Q: The target is the laminin G-like domain of mouse thrombospondin-1: SPAFRIENANLIPAVPDDKFQDLLDAVWADKGFIFLASLRQMKKTRGTLLAVERKDNTGQIFSVVSNGKAGTLDLSLSLPGKQQVVSVEEALLATGQWKSITLFVQEDRAQLYIDCDKMESAELDVPIQSIFTRDLASVARLRVAKGDVNDNFQGVLQNVRFVFGTTPEDILRNKGCSSSTNVLLTLDNNVVNGSSPAIRTNYIGHKTKDLQAIC

The starting minibinder is: LKKLSEEVIEKAEEKQEEAREEGFKADLYYYDDEGQEKVQLQIYDEETDIMKALVFNPDTGEPEVAAIIENASGLPDDQLGKPYNPFQIERRR

The two are predicted to dock like this:
Amino acid sequence: SPAFRIENANLIPAVPDDKFQDLLDAVWADKGFIFLASLRQMKKTRGTLLAVERKDNTGQIFSVVSNGKAGTLDLSLSLPGKQQVVSVEEALLATGQWKSITLFVQEDRAQLYIDCDKMESAELDVPIQSIFTRDLASVARLRVAKGDVNDNFQGVLQNVRFVFGTTPEDILRNKGCSSSTNVLLTLDNNVVNGSSPAIRTNYIGHKTKDLQAIC
Amino acid sequence: LKKLSEEVIEKAEEKQEEAREEGFKADLYYYDDEGQEKVQLQIYDEETDIMKALVFNPDTGEPEVAAIIENASGLPDDQLGKPYNPFQIERRR
């Protein structure tokens, strides 16, 4: 599976508007989303995983930041007349080691899982679909890794996905994680990715410099 | 959309040719980044399966590494050669 080592998050472009619109339509239909990522975050850093920022550069509407100093996952929402910051406590991701997250947001509730462990749930002051409106892409853009000042993600990202039409329990079961009372030992062989990329075709194997030296 | 100067385009094309002469697959991709046209060079090393993505400064034409992609052959065909983030949207119902 491809792994993206982020060298400069400022150079990662925003998600194209048509892809962001597809996301907004799906959030509306499910009244929420599941966000998946595997990551290796530099110790003691703050790293943005997701941000929705206004196109006029007046601020962020929504963000998910891994706060490696506090050991929290911080969700920020811009609401009428106030900013809500909701922190999932004891959710340290910035360890320099691989961690896998499942972030389930539906209606006014957020539930985080780190690897197989269920973290404390959090309550939002508004339903998430009231933030991720159907017309949001006309005035905002979605970012992965790039955040506000000093909030750029540092490390490696892998398997970054938004998933719809399922539950976090199904996702965790398919990963071989057991719930406390209903362990399913069945391997799920319905992996969607099976294609061979065409980029392996026919380069003559001679090269004169290592890839690192080209930069 | 603020277009790239010919000087910046030429620098990107020179870097692409340089990478190709060294034996790598190297492709240029132009895109709109917040009203500024930009160019990215994706250099792929078939022997290591590592891709390096370089973004050229639109004012100076100097390349800068945005990301290094390991196991790059595993990218879905519809994402190869695109300057997108690596996320996917999936529905299972």

A: All structures and binding outcomes here are computer predictions, not measurements.

Q: What happens with D to K at position 33 and P to I at position 83 of the binder?

A: Predicted affinity falls, so the starting design remains the parent. Both old residues only graze the target. K33 gains a hydrogen bond to the target's N10 backbone but brings positive charge near its R143, a possible repulsion. I83 makes no lasting contact, and binder Q88 loses its backbone bond to target V160.

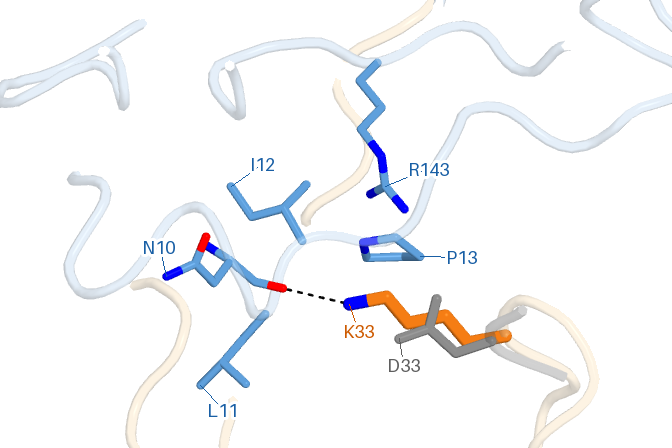
D to K at position 33 near target N10 and R143, with the old side chain gray, the new one orange and target residues blue. Here and below, any dashes link polar atoms that lie close in one sampled model; only those that persist from model to model count as bonds in the text.

Q: How about E to P at position 46 with L to I at position 80?

A: The prediction is about level, and the parent stays. These loop residues keep their contacts with target Y203 and I199, respectively, while giving up R200 and P197, which seem dispensable.

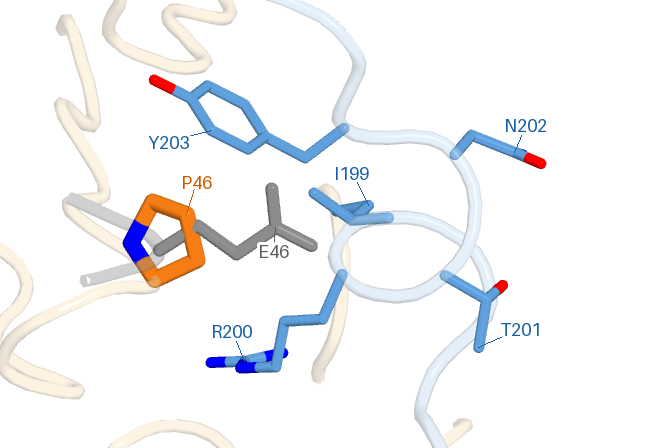
E to P at position 46, with target R200 and Y203.

Q: And I to V at position 69 with R to K at position 93?

A: Predicted affinity holds steady, so neither is kept. The smaller valine still offers target F4 a hydrophobic partner from the binder's fourth strand. At the binder's tail, lysine loses arginine's salt bridge to target D30 at no evident cost.

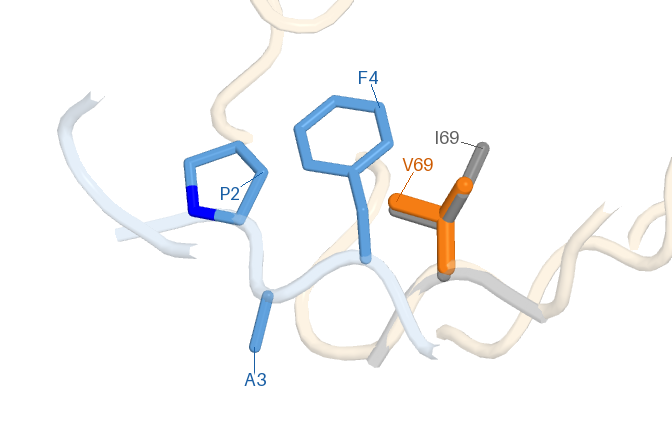
I to V at position 69, beside target F4.

Q: What about K to N at position 25 with E to P at position 46?

A: The pair ties with the parent in the prediction and is dropped. Binder K25, in the first strand, lies against target Y203 and makes a backbone hydrogen bond with it. The shorter asparagine hardly reaches Y203, though P46 still rests on it.

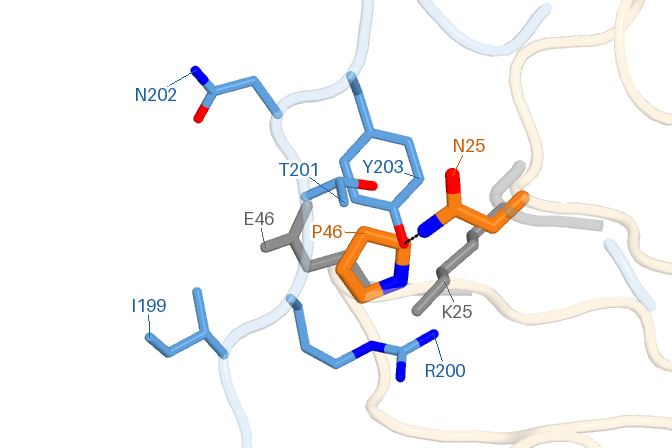
E to P at position 46 and K to N at position 25, near target Y203.

Q: What comes of L to K at position 80 and K to P at position 82?

A: Predicted affinity barely moves, and the parent stands. Charged K80 gives up leucine's hydrophobic contact with target P197 and I199, while loop position 82 has no stable contact either way.

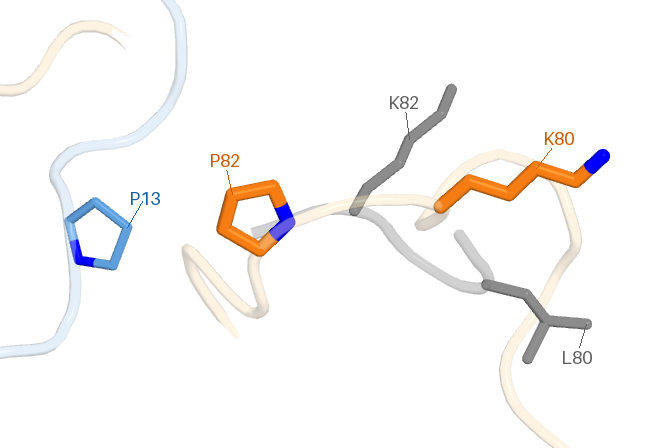
L to K at position 80 and K to P at position 82, with target P13 and the old binder overlaid on the new pose.

Q: How do E to P at position 6 and I to T at position 68 fare?

A: This design comes out ahead in the prediction and becomes the parent. Position 6, in the binder's helix, stays clear of the target. In the fourth strand, T68 keeps the backbone bond to target R5 and replaces isoleucine's packing against R5 and E7 with a hydrogen bond to E7. A hydroxyl plausibly suits those charged neighbors, but neither edit is tested alone. Binder K52 also moves its hydrogen bond from target L211 to Q212.

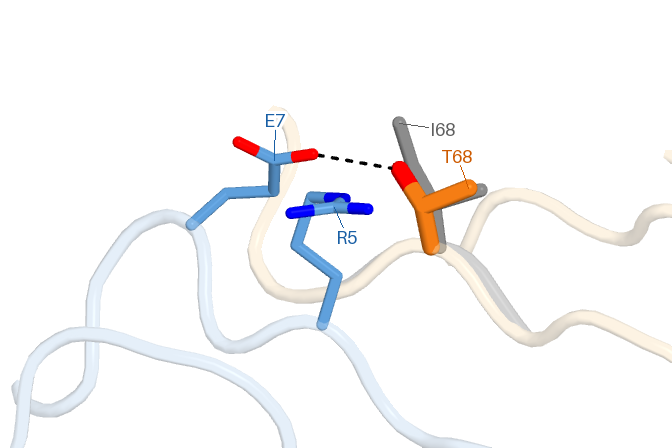
I to T at position 68, with target R5 and E7.

Q: What about E to R at position 46 and E to Q at position 64?

A: Predicted affinity is essentially unchanged, so both are set aside. R46 leaves target Y203 and only brushes I204. In the fourth strand, Q64 loses the hydrogen bond to target N8 but still leans on L11.

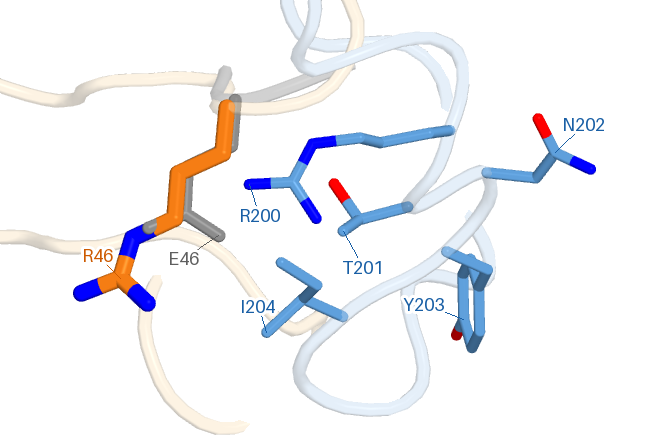
E to R at position 46, near target Y203 and I204.

Q: And E to K at position 22 with R to V at position 92?

A: The prediction shows no real difference, and the parent stays, although the pose shifts. In the helix, K22 loses glutamate's hydrogen bond to target T208. Near the tail, V92 gives up the salt bridge to target D188 but keeps the backbone bond to F164, which needs no particular side chain.

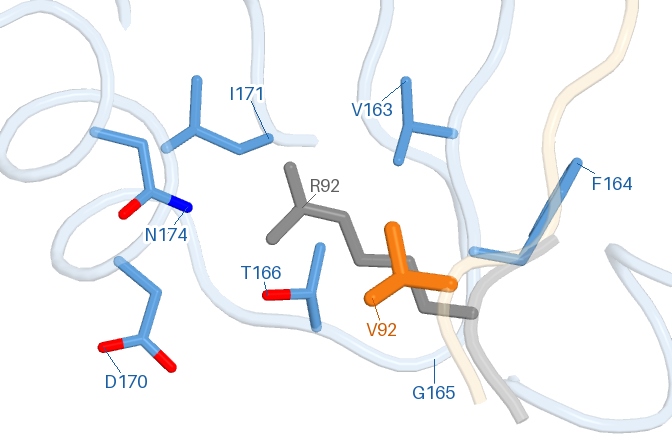
R to V at position 92, beside target F164 and T166.

Q: What follows from E to L at position 18 and E to I at position 64?

A: They draw level in the prediction and are not kept. Helix position 18 goes from grazing target I214 to no lasting contact. I64 touches target L11 but cannot hydrogen-bond to N8, again suggesting that bond is optional.

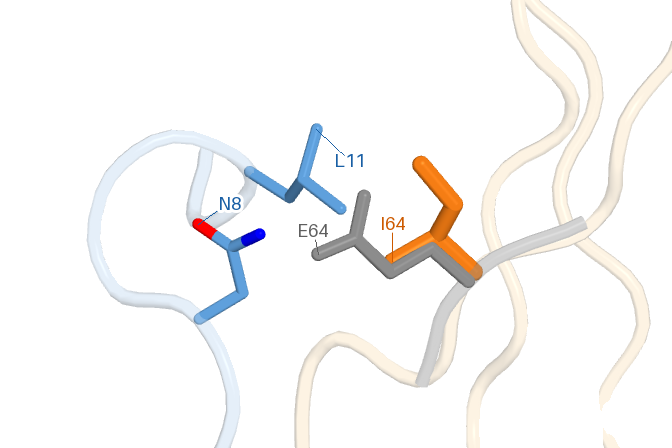
E to I at position 64, with target N8 and L11.

Q: How about F to Y at position 24 with Y to M at position 84?

A: Predicted affinity stays put, as does the parent. Y24 keeps phenylalanine's loop contacts with target K207, L211 and I214 and adds hydrogen bonds to the K209 and L211 backbone, without evident benefit. M84 covers target F4 and I12 as tyrosine does.

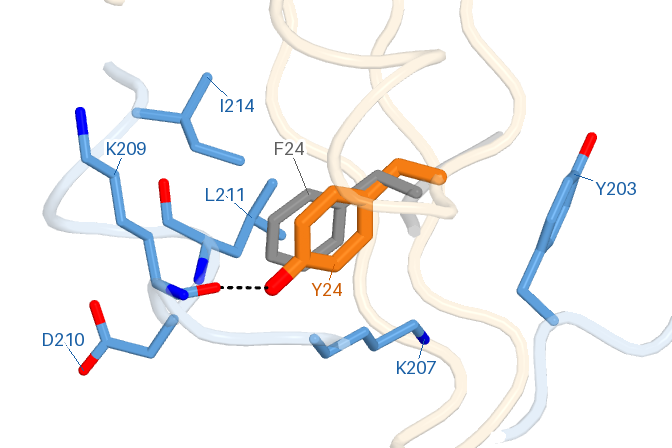
F to Y at position 24, among target K207, K209, L211 and I214.

Q: What does E to P at position 46 do alongside P to D at position 76?

A: The prediction is flat, so the parent is retained. P46 meets target Y203 just as glutamate does, and loop position 76 stays off the target with either side chain.

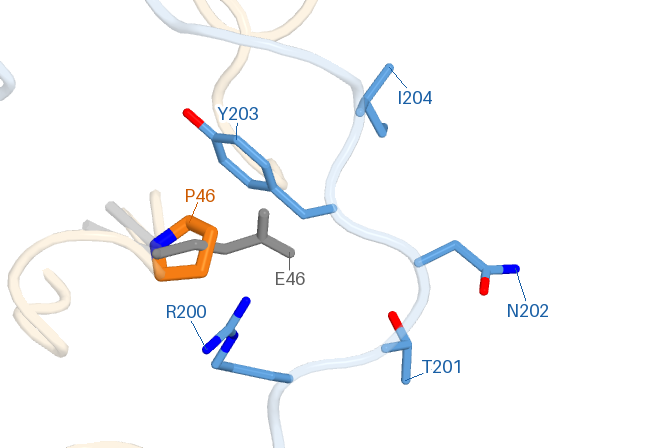
E to P at position 46, next to target Y203.

Q: And E to D at position 90 with R to K at position 92?

A: Predicted affinity is about the same, and neither carries forward. In the fifth strand, the shorter D90 keeps the salt bridge to target R161 but loses a backbone bond to F164. K92 retains its own bond to F164 and loses the bridge to target D188.

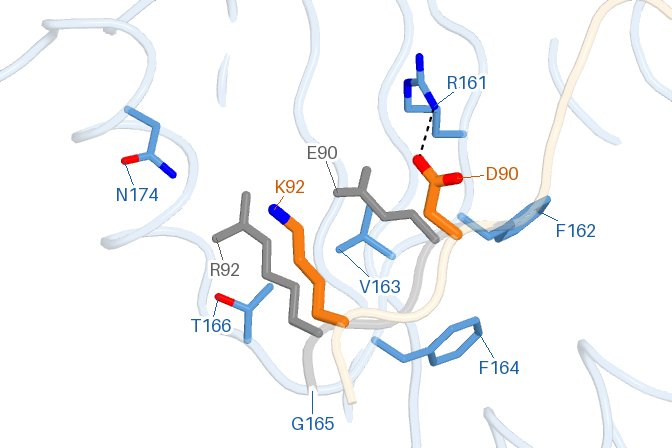
E to D at position 90 and R to K at position 92, along target R161 to T166.

Q: What about Y to F at position 84 and Q to M at position 88?

A: This round matches the parent in the prediction and is dropped. F84 still touches target F4 and I12, so the hydroxyl seems unnecessary. M88 preserves the fifth strand's backbone bonds to target V160 and F162 and adds contact with R161.

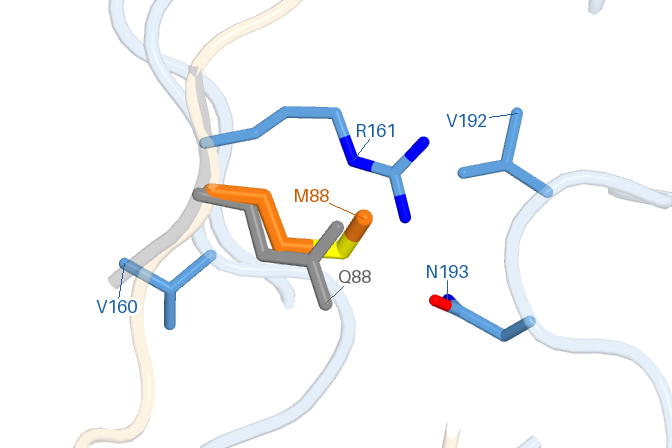
Q to M at position 88, with target V160 and R161.

Q: How do F to W at position 24 and N to H at position 85 fare?

A: Predicted affinity changes little, and the parent stays. The pose shifts, and bulky W24 loses phenylalanine's contacts with target K207, D210, L211 and I214. H85 loses asparagine's faint touch on target V15 and P16. The contacts don't explain why these losses cost so little.

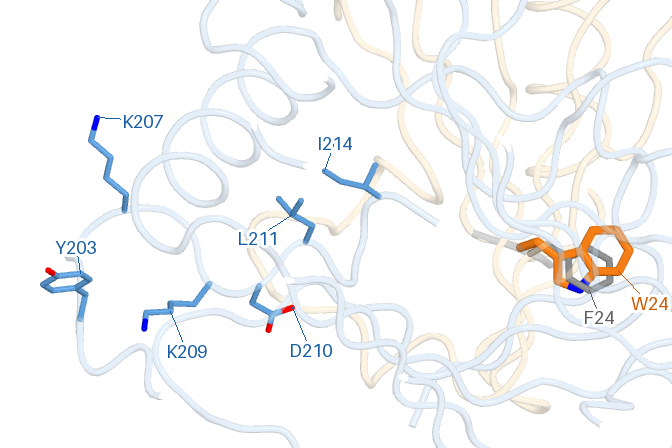
F to W at position 24, with target K207, L211 and I214.

Q: And R to E at position 20 with Y to L at position 44?

A: The prediction hardly budges, so neither is adopted. Binder R20 in the helix and Y44 in the second strand only skim target Y203 and R200, respectively, and their replacements make no stable contact.

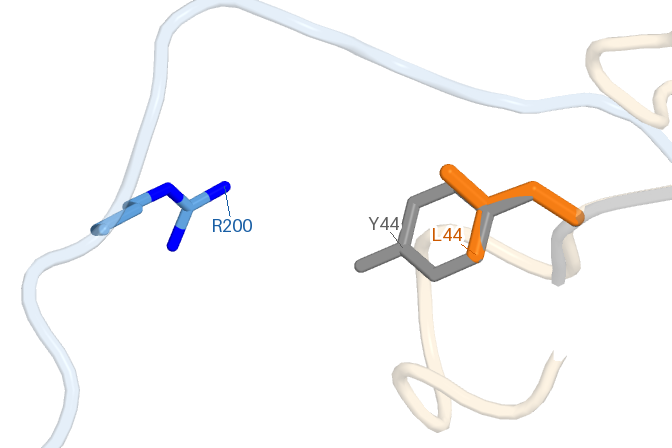
Y to L at position 44, near target R200.

Q: What about E to P at position 46 with Y to I at position 84?

A: Predicted affinity rises, and this becomes the parent. P46 keeps the contact with target Y203. I84 stays on target I12 but leaves F4, while nearby binder F87 gains a backbone hydrogen bond to target K19. A compact, branched side chain may let that loop settle better. However, that bond also appears in an earlier level round, and I84 is never tested alone, so the cause is uncertain.

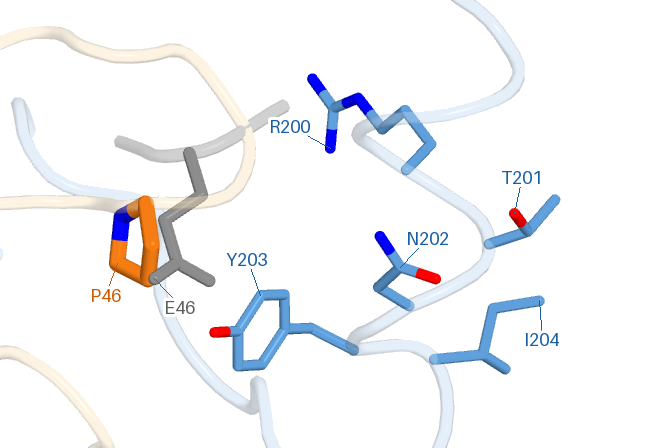
E to P at position 46, with target R200 and Y203.

Q: What happens with A to L at position 67 and I to D at position 69?

A: The design comes out far behind in the prediction and is discarded. In the fourth strand, L67 presses against target F4, I6 and I12, where alanine makes only light contact, and D69 puts a charge against F4. Binder L75 loses F4, and I84 loses I12. Crowding or partial burial of the acid could each be responsible.

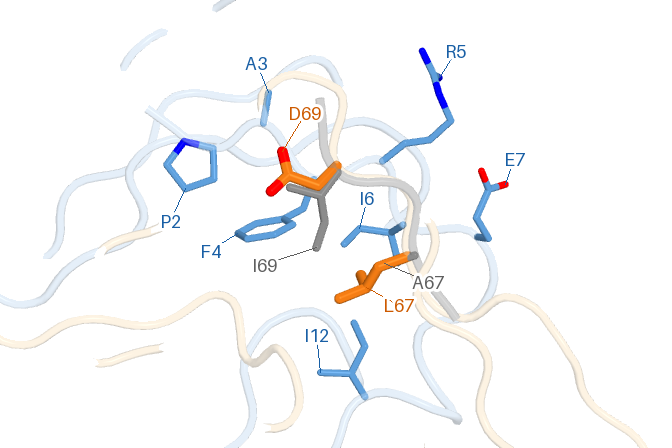
A to L at position 67 and I to D at position 69, near target F4, I6 and I12.

Q: Which design is best overall?

A: The one carrying P6, P46, T68 and I84, which is ahead of the start in the prediction and has a confidently modelled interface: LKKLSPEVIEKAEEKQEEAREEGFKADLYYYDDEGQEKVQLQIYDPETDIMKALVFNPDTGEPEVAATIENASGLPDDQLGKPINPFQIERRR

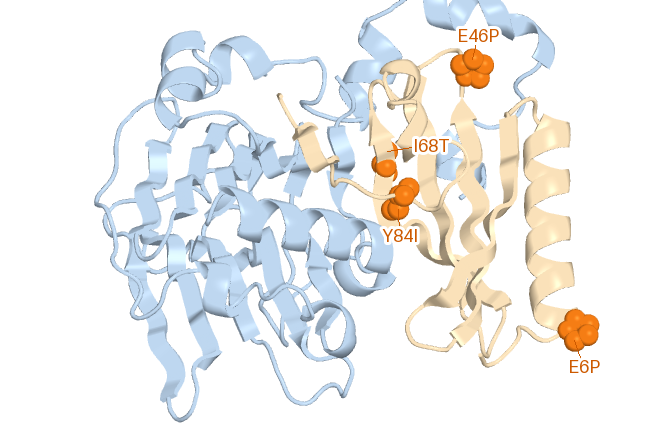
The final complex, with the target pale blue, the binder pale orange and side chains that differ from the start as orange spheres.

Q: What does this target want from a binder?

A: The predictions favor backbone pairing along two stretches: binder positions 66, 68 and 70 with target A3 to N8, and 88, 90 and 92 with target V160 to F164. Along these, they favor a small residue at 67, threonine at 68 facing target E7, isoleucine or valine at 69 against F4, and an acid at 90 for R161. Isoleucine at 84, against target I12, is favored in combination with proline at 46.

Judging only from modelled contacts, binder F87 and I89 supply hydrophobic packing around target L23, F162 and F164, and binder I43 and I50 cover L211. Acids at binder positions 34, 45 and 47 complement target R141, R143 and K207.

The predictions argue against pairing a bulky residue at 67 with a charge at 69 and, more tentatively, against positive charge at 33 near target R143.